# Fitting a nanobody to a strand edge and an acidic helix

A binder at this site on a multi-ubiquitin domain-containing protein from Sphingomonadaceae faced a mixed chemical problem. A strand carrying basic side chains lay beside an acidic helical stretch, with hydrophobic residues between them. Covering such a surface means displacing water from nonpolar groups without stranding the charges around them.

Every structure here was computed, and each effect reflects a model's assessment of the predicted interface, with nothing measured.

Target sequence: MSSNPTTFHGEPGDRKPVDWDDSSELHLHEDNGGVLHRFKTIRRGTLAELIDVVMDLPEDEQPRYSIQKAGDHRLEIGEIRALFSRPDFPGNKG

Starting nanobody: QVQLQESGGGLVQAGGSLRLSCAASGNTFRVLIVGWYRQAPGKEREFVAAIYVPGDTNYADSVKGRFTISRDNAKNTVYLQMNSLKPEDTAVYYCASNSGRYWGQGTQVTVSS

The two are predicted to dock like this:
Amino acid sequence: MSSNPTTFHGEPGDRKPVDWDDSSELHLHEDNGGVLHRFKTIRRGTLAELIDVVMDLPEDEQPRYSIQKAGDHRLEIGEIRALFSRPDFPGNKG
Amino acid sequence: QVQLQESGGGLVQAGGSLRLSCAASGNTFRVLIVGWYRQAPGKEREFVAAIYVPGDTNYADSVKGRFTISRDNAKNTVYLQMNSLKPEDTAVYYCASNSGRYWGQGTQVTVSS
């Protein structure tokens, strides 16, 4: 039995610094309706570089992509958008 | 921050061939999808062909079998080989990245009968 359920709270830019240079992979979802998701590795780069790439895509195409960080941590579009919106994001937001 | 420059357009007789080039510069790491679109006078812009970083391609039905898109990653350049050209292919051809996020200025292709 889990004794520590995660509760979401509004959290501005006071979070622990993000390792924007973390080595990551950009993945494309091959099939939205399948039982097992297939992913194709599109590009390798730093976390910041890959977020920049995804956010440069048309909004309706963005959810087809995810970012796999080192280890087993995978970022989906909601998390990618949140990271992009951080004041400390190093890329050019326009 | 990505610049796209088309070249290779011109005047050609029906049945002929042309090869268009789209050279990307600037932050080319952002470029995952490069596509060609075309617009004839008085008509809406239409999709022609696209190529993705993994090499997958997609073509409009009207050009399938006649046009081939390819990429030279070392030169950050995408090519559109247009064969068996018809007067209906006359248009300004535009290179675009990431489904229309960045656009080139266009190159005129005119196919005479």

Numbering is sequential along each chain and follows no antibody scheme. At the start, binder Phe29 and Val31 in CDR1 made backbone hydrogen bonds to target Arg43. CDR2 lay against target Lys40 and Ile42, and CDR3 reached the stretch from target Asp56 to Glu61. Each step was built on, and compared with, the best design up to that point, called the template.

## The hydrophobic centre and its rim

Step 1, p.Leu32Phe in CDR1, was predicted to impair binding. Binder Leu32 had nestled among target Leu26, Ile42, Val53, Leu57 and Tyr65, whereas the phenylalanine variant could not be placed reliably. A rigid ring was probably too bulky for that space, and leucine stayed.

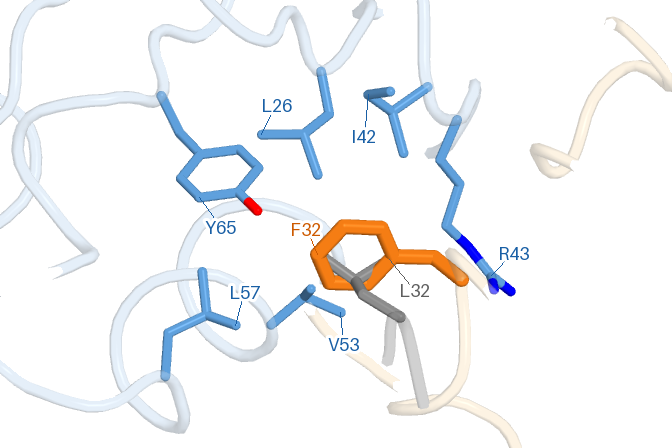
The p.Leu32Phe edit, with the old side chain in gray, the new one in orange and target residues, including Leu26, Ile42 and Tyr65, in blue. In every panel, a dashed line is a polar contact in that particular model; the discussion ignores those that don't recur across predictions.

With p.Ser99His in CDR3, step 2, predicted binding was greatly improved. The serine had offered a hydrogen bond to target Glu61. Histidine instead rested against target Glu61 and Tyr65 and hydrogen-bonded to the tyrosine. A compact ring with polar nitrogens seemed well suited to this partly aromatic, partly charged rim, and the edit entered the template.

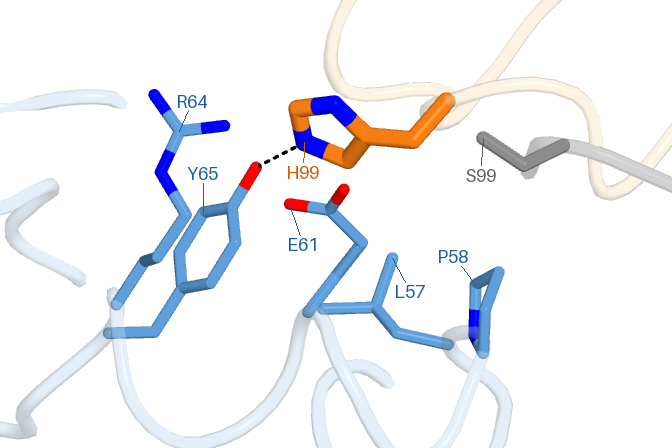
The p.Ser99His edit beside target Pro58, Glu61 and Tyr65.

## CDR2 and the strand face

In step 3, p.Asp56Tyr in CDR2 was predicted to be advantageous. Binder Asp56 had formed a salt bridge with target Lys40 in the starting model, but by now it only grazed that residue. Tyrosine lay against both Lys40 and Ile42 of the target. Lysine has a long hydrocarbon stem, and covering it along with the isoleucine was plausibly worth more than a marginal ion pair. Tyr56 was carried forward.

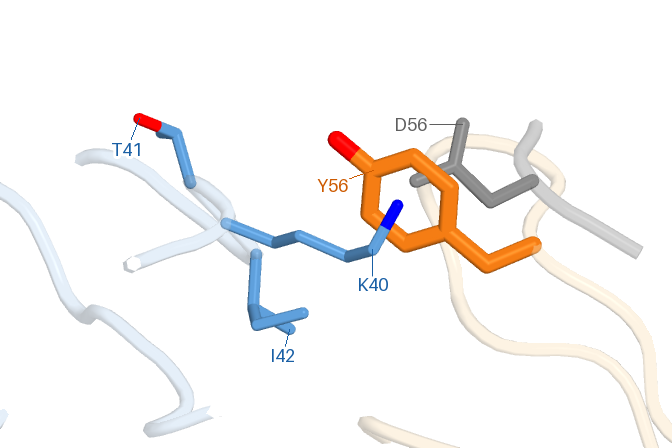
The p.Asp56Tyr edit with target Lys40, Thr41 and Ile42.

Step 4 combined p.Arg30Ser, p.Tyr52Asn and p.Tyr56Asp, and predicted binding was sharply reduced. In the template, binder Arg30 formed salt bridges with target Asp52 and Asp56, while the two CDR2 tyrosines together covered target Leu28, Lys40 and Ile42. With small polar residues in their places, no dependable complex emerged. The loss could not be assigned to any one edit, and none was kept.

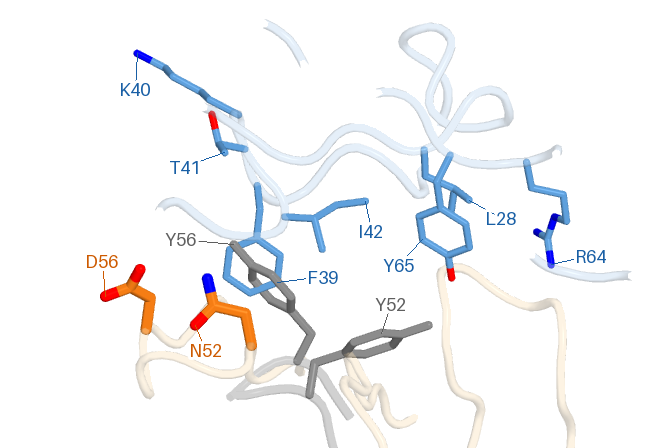
The p.Tyr52Asn and p.Tyr56Asp edits near target Leu28, Lys40 and Ile42.

The single edit of step 5, p.Tyr52Trp, was predicted to be damaging. Tryptophan preserved the packing against target Leu28 and Ile42 and added a hydrogen bond to target Tyr65. Its neighbours shifted, however: binder Val53 and Tyr56 gained contacts, while binder Pro54 came off target Ile42 and binder Arg101 stopped packing against target Asp56. The larger ring may have disturbed the overall fit, though the contacts gave no clear explanation. Tyr52 remained.

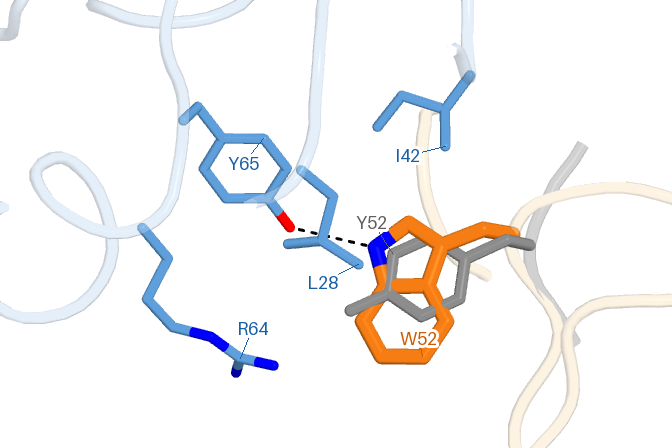
The p.Tyr52Trp edit among target Leu28, Ile42, Arg64 and Tyr65.

Together, p.Arg30Ser, p.Tyr52Glu and p.Pro54Asp in step 6 were predicted to impair binding severely. The variant had no trustworthy pose and was dropped. It lacked the salt-bridging arginine and carried carboxylates where binder Tyr52 and Pro54 had covered target Ile42. Burying charge against a hydrocarbon surface is costly, which was one possible cause among these simultaneous changes.

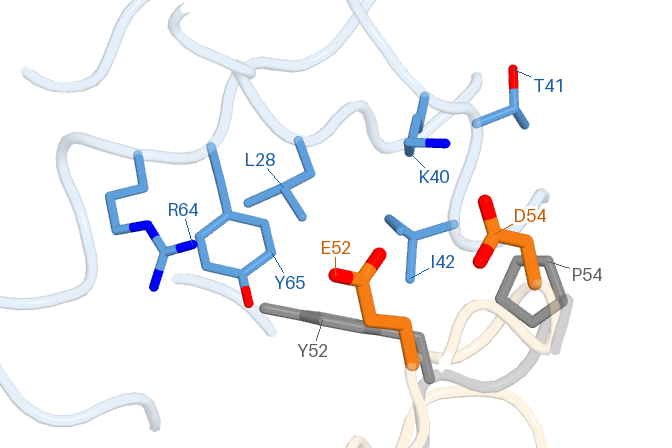
The p.Tyr52Glu and p.Pro54Asp edits, laid onto the earlier design's pose, near target Leu28, Lys40 and Ile42.

After p.Pro54Trp in step 7, predicted binding was greatly reduced. Proline had touched target Ile42, and tryptophan extended that contact to target Leu28 and Leu36. Binder Val53 also met Ile42, but binder Tyr52 lost it, and binder Leu32 parted from target Arg43. The extra reach apparently came at the expense of existing packing, so the proline stayed.

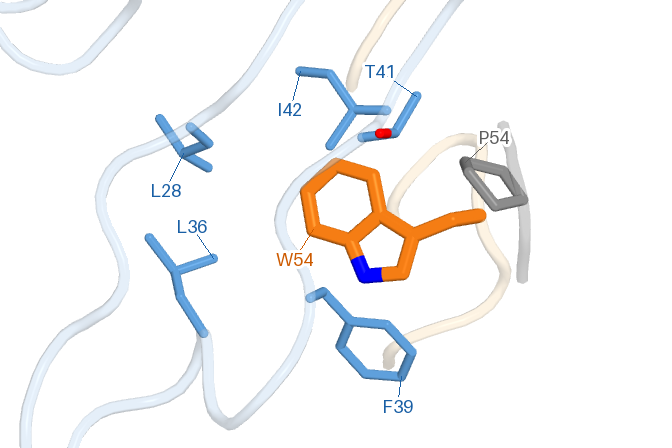
The p.Pro54Trp edit with target Leu28, Leu36 and Ile42.

## The acidic rim and the strand face

Step 8 brought together p.Tyr52Trp, p.His99Arg and p.Arg101Tyr, a set predicted to be highly damaging. Binder Arg99 formed a salt bridge with target Glu61, but it gave up the histidine's hydrogen bond to target Tyr65 and approached the like-charged target Arg64. Binder Tyr101 still leaned on target Asp56, without the arginine's hydrogen bond to that backbone or its contact with target Pro58. Trp52 behaved much as in step 5. Any of the three could have contributed, and the template stood.

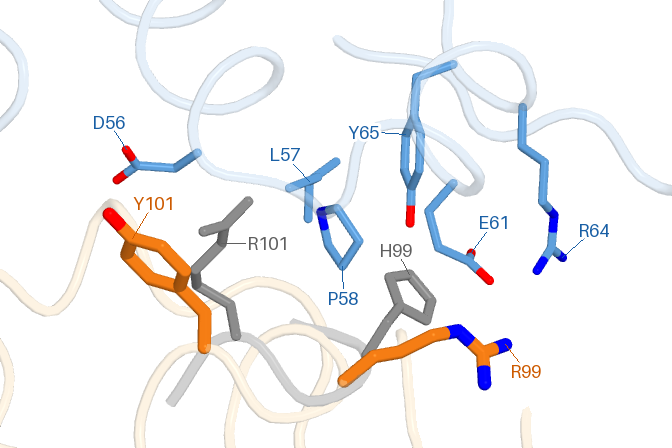
The p.His99Arg and p.Arg101Tyr edits facing target Asp56, Pro58, Glu61 and Arg64.

In step 9, p.Tyr102Val in CDR3 was predicted to impair binding strongly. Binder Tyr102 had both packed against target Asp56 and hydrogen-bonded to it. Valine is much shorter and has no hydroxyl, so it presumably could do neither. The variant found no convincing position on the target and was set aside.

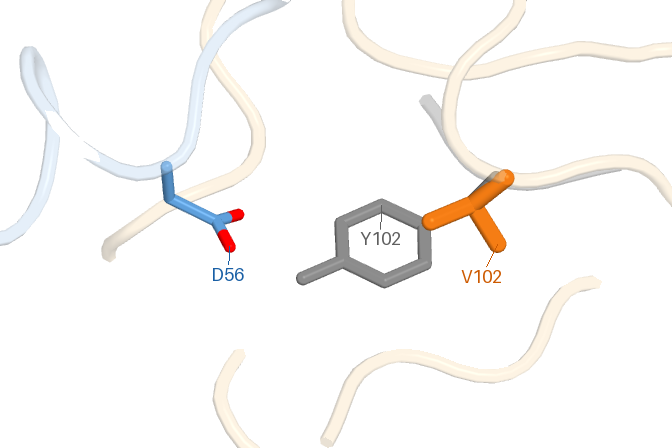
The p.Tyr102Val edit, superimposed on the earlier design's pose, beside target Asp56.

Step 10 introduced p.Pro54Asp, p.Tyr56Asp and p.His99Asn, and predicted binding was much reduced. The original residues had touched target Lys40 and Ile42 on one flank and target Pro58, Glu61 and Tyr65 on the other. The new complex was too uncertain to interpret. Replacing rings with short polar groups may have weakened both flanks at once, and none of the edits was retained.

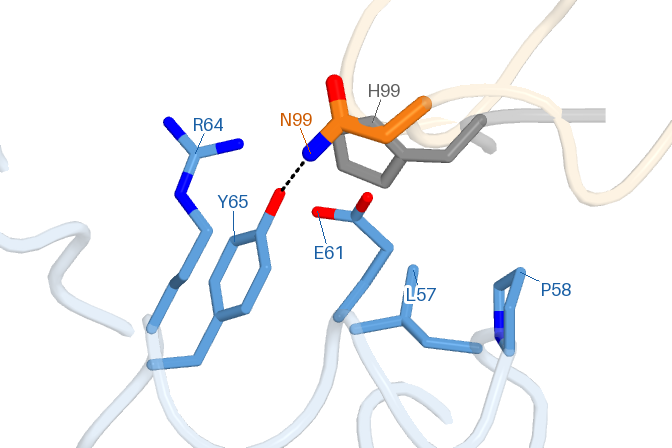
The p.His99Asn edit near target Pro58, Glu61 and Tyr65.

On its own, p.Arg101His in step 11 was predicted to be very damaging. Binder Arg101 had stretched over target Asp56 and Pro58 and hydrogen-bonded to the aspartate's backbone, whereas histidine scarcely reached the aspartate. Contacts gained by binder Arg30 and Val53 did not compensate. Arginine's length and flexibility seemed to matter here, and it was kept.

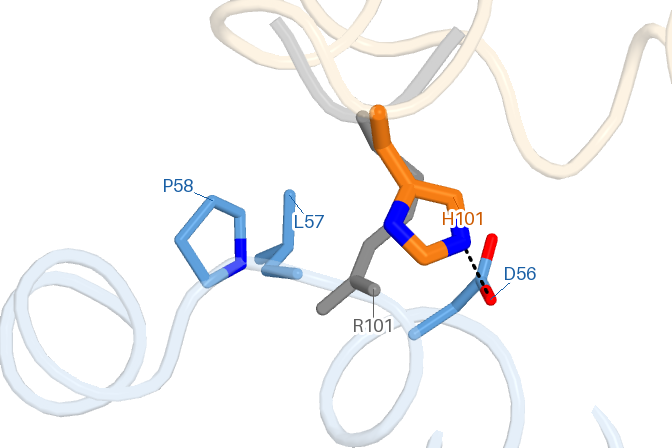
The p.Arg101His edit with target Asp56, Leu57 and Pro58.

For p.Tyr56Glu in CDR2, step 12, predicted binding was steeply reduced. Glutamate could in principle have paired with target Lys40, yet no reliable bound arrangement appeared. Taken with step 3, this suggested that the surface formed by target Lys40 and Ile42 was better served by a ring than by an opposite charge. The template kept its tyrosine.

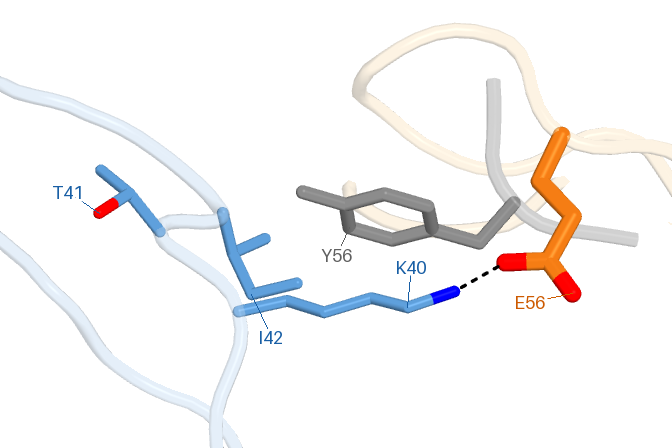
The p.Tyr56Glu edit beside target Lys40, Thr41 and Ile42.

Step 13, p.Pro54Thr, was predicted to impair binding greatly. Proline had sat against target Ile42, while the threonine variant's placement remained uncertain. Since the two residues are similar in size, bulk was an unlikely cause. Proline restricts the backbone and may have held the CDR2 turn in shape, which would also fit the tryptophan result. The edit was discarded.

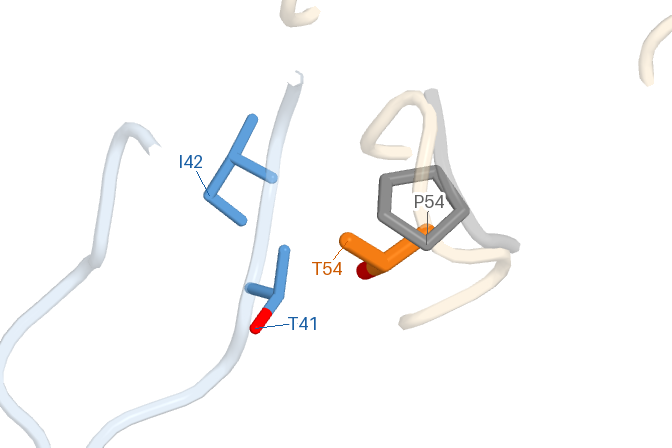
The p.Pro54Thr edit, overlaid on the earlier design's pose, with target Thr41 and Ile42.

The CDR3 edit p.Asn98Trp, step 14, was predicted to be severely damaging. Binder Asn98 had rested against target Leu57, and the tryptophan variant yielded no credible complex. Although leucine is a natural partner for a hydrophobic ring, there was probably too little room for an indole. Asparagine stayed.

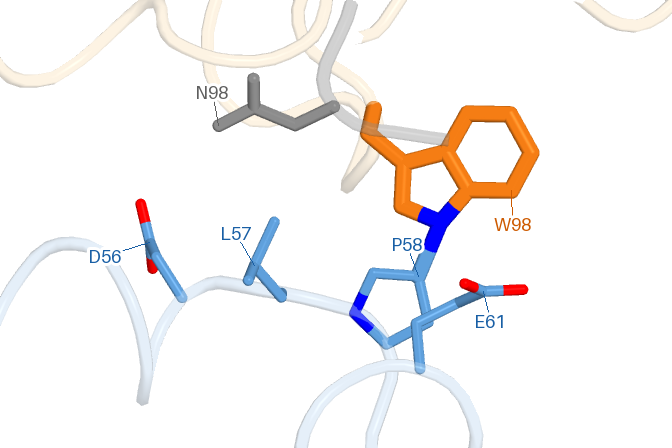
The p.Asn98Trp edit near target Asp56, Leu57, Pro58 and Glu61.

## CDR1 and the hydrophobic centre

Step 15 made p.Val34Ile, and predicted binding was essentially unchanged. Neither residue made a steady contact with the target, so the added methylene presumably had little to act on. The template retained valine.

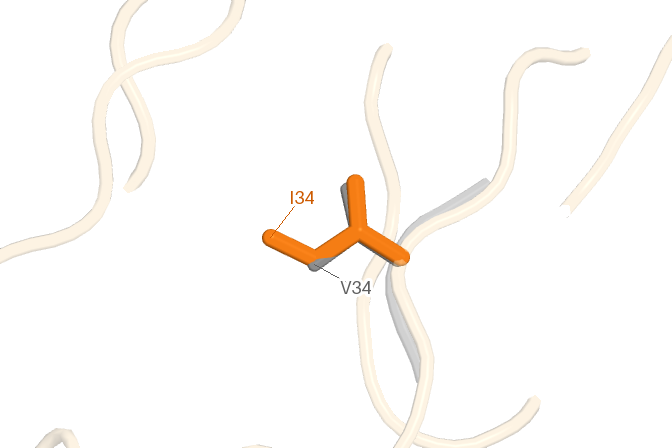
The p.Val34Ile edit, with no target residue close enough to be drawn.

In step 16, p.Arg30Gln, p.Leu32Val and p.Val53Ile were together predicted to improve binding. Binder Gln30 exchanged the arginine's salt bridges for a hydrogen bond to the backbone of target Asp52 and packing against target Val53. Binder Val32 touched less than leucine had, but held on to target Ile42 and Tyr65. Binder Ile53, like the valine before it, only brushed target Ile42 and Arg43, while binder Tyr52 gained a hydrogen bond to target Arg64.

Smaller CDR1 side chains may have let the loops settle more comfortably, although no edit could be credited individually. The result did show that the Arg30 salt bridges were dispensable in this combination. All three edits entered the template.

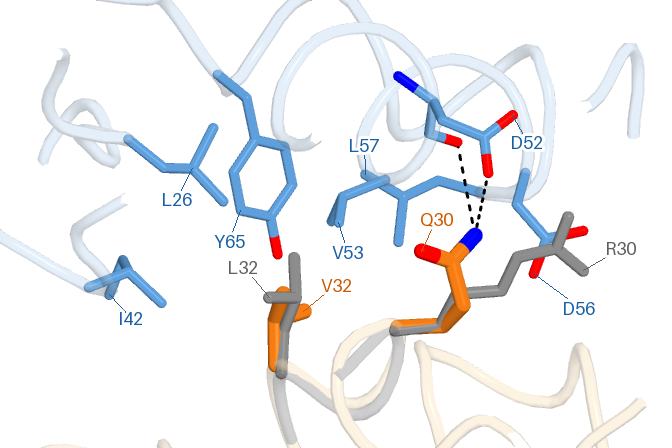
The p.Leu32Val and p.Arg30Gln edits among target Ile42, Asp52, Val53 and Tyr65.

## The CDR3 and CDR2 flanks

With p.His99Arg alone in step 17, predicted binding was strongly reduced. Histidine had packed against target Pro58 and Glu61 and hydrogen-bonded to target Tyr65. Arginine bonded instead to the backbone of target Leu57, with no salt bridge this time. Binder Tyr52 also lost its bond to target Arg64, and binder Tyr56 left target Ile42. A like-charge approach between binder Arg71 and target Arg43 disappeared, but the longer side chain seemed to unsettle the wider interface. His99 remained.

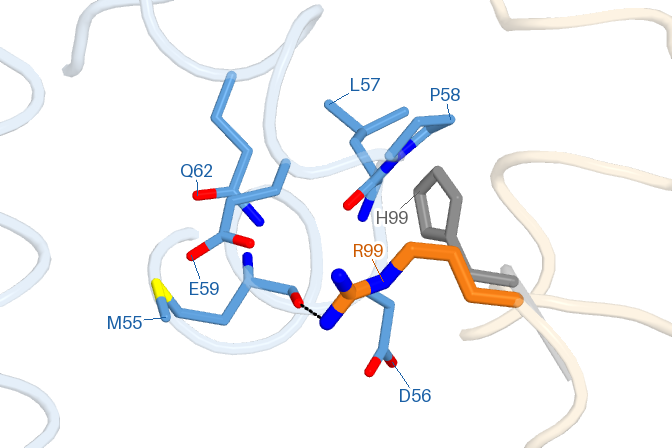
The p.His99Arg edit, with the old binder laid onto the new pose, near target Asp56, Leu57 and Pro58.

Step 18, p.Pro54Tyr, was predicted to be damaging. Tyrosine spread along target Thr41, Ile42 and Arg43, where proline had met only Ile42. Binder Ile53 gained contact with that isoleucine, and binder Arg71 again moved clear of target Arg43. However, binder Tyr56 lost its packing against target Ile42, as did binder Arg101 against target Asp56. As with tryptophan, a larger local footprint apparently cost contacts elsewhere, and the edit was not kept.

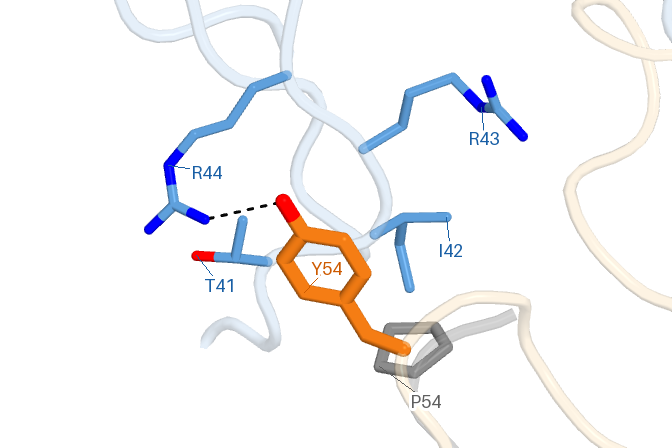
The p.Pro54Tyr edit along target Thr41, Ile42, Arg43 and Arg44.

## The whole interface

The best design was the template from step 16, carrying p.Arg30Gln, p.Leu32Val, p.Val53Ile, p.Asp56Tyr and p.Ser99His. Its predicted binding was greatly improved over the start, and its interface was modelled with confidence.

Final nanobody: QVQLQESGGGLVQAGGSLRLSCAASGNTFQVVIVGWYRQAPGKEREFVAAIYIPGYTNYADSVKGRFTISRDNAKNTVYLQMNSLKPEDTAVYYCASNHGRYWGQGTQVTVSS

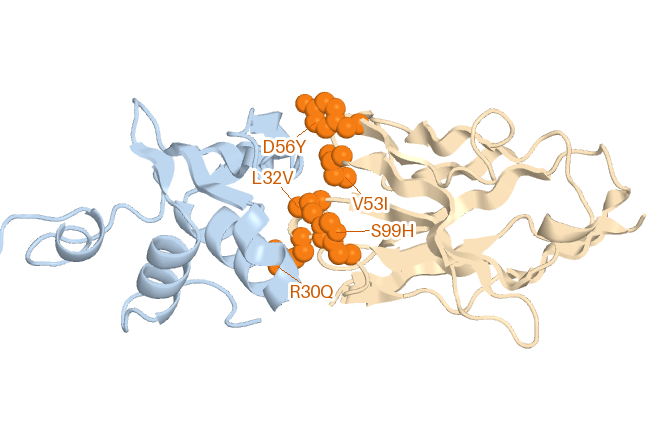
The whole final complex, with the target in pale blue, the binder in pale orange and side chains that differ from the start as orange spheres.

At the centre, the predictions favored a CDR1 whose Phe29 and Val31 made backbone hydrogen bonds to target Arg43, with the phenyl ring against the target helix, although neither position was varied. Binder position 32 suited an aliphatic side chain better than an aromatic one. Valine there was favored jointly with Gln30 and Ile53.

On the strand face, they favored binder Tyr52, Pro54 and Tyr56 gathered around target Ile42. On the acidic rim, they favored a compact Asn98, a His99 able both to pack and to hydrogen-bond, and the long polar reach of Arg101 and Tyr102 towards target Asp56.

The changes to avoid, by these predictions, were acidic residues on the CDR2 contact face, loss of Pro54, arginine at binder position 99, shorter side chains at 101 and 102, and bulkier rings at 32, 52 and 98. Side chains that fitted without displacing their neighbours generally fared better than those that simply added surface or an opposite charge.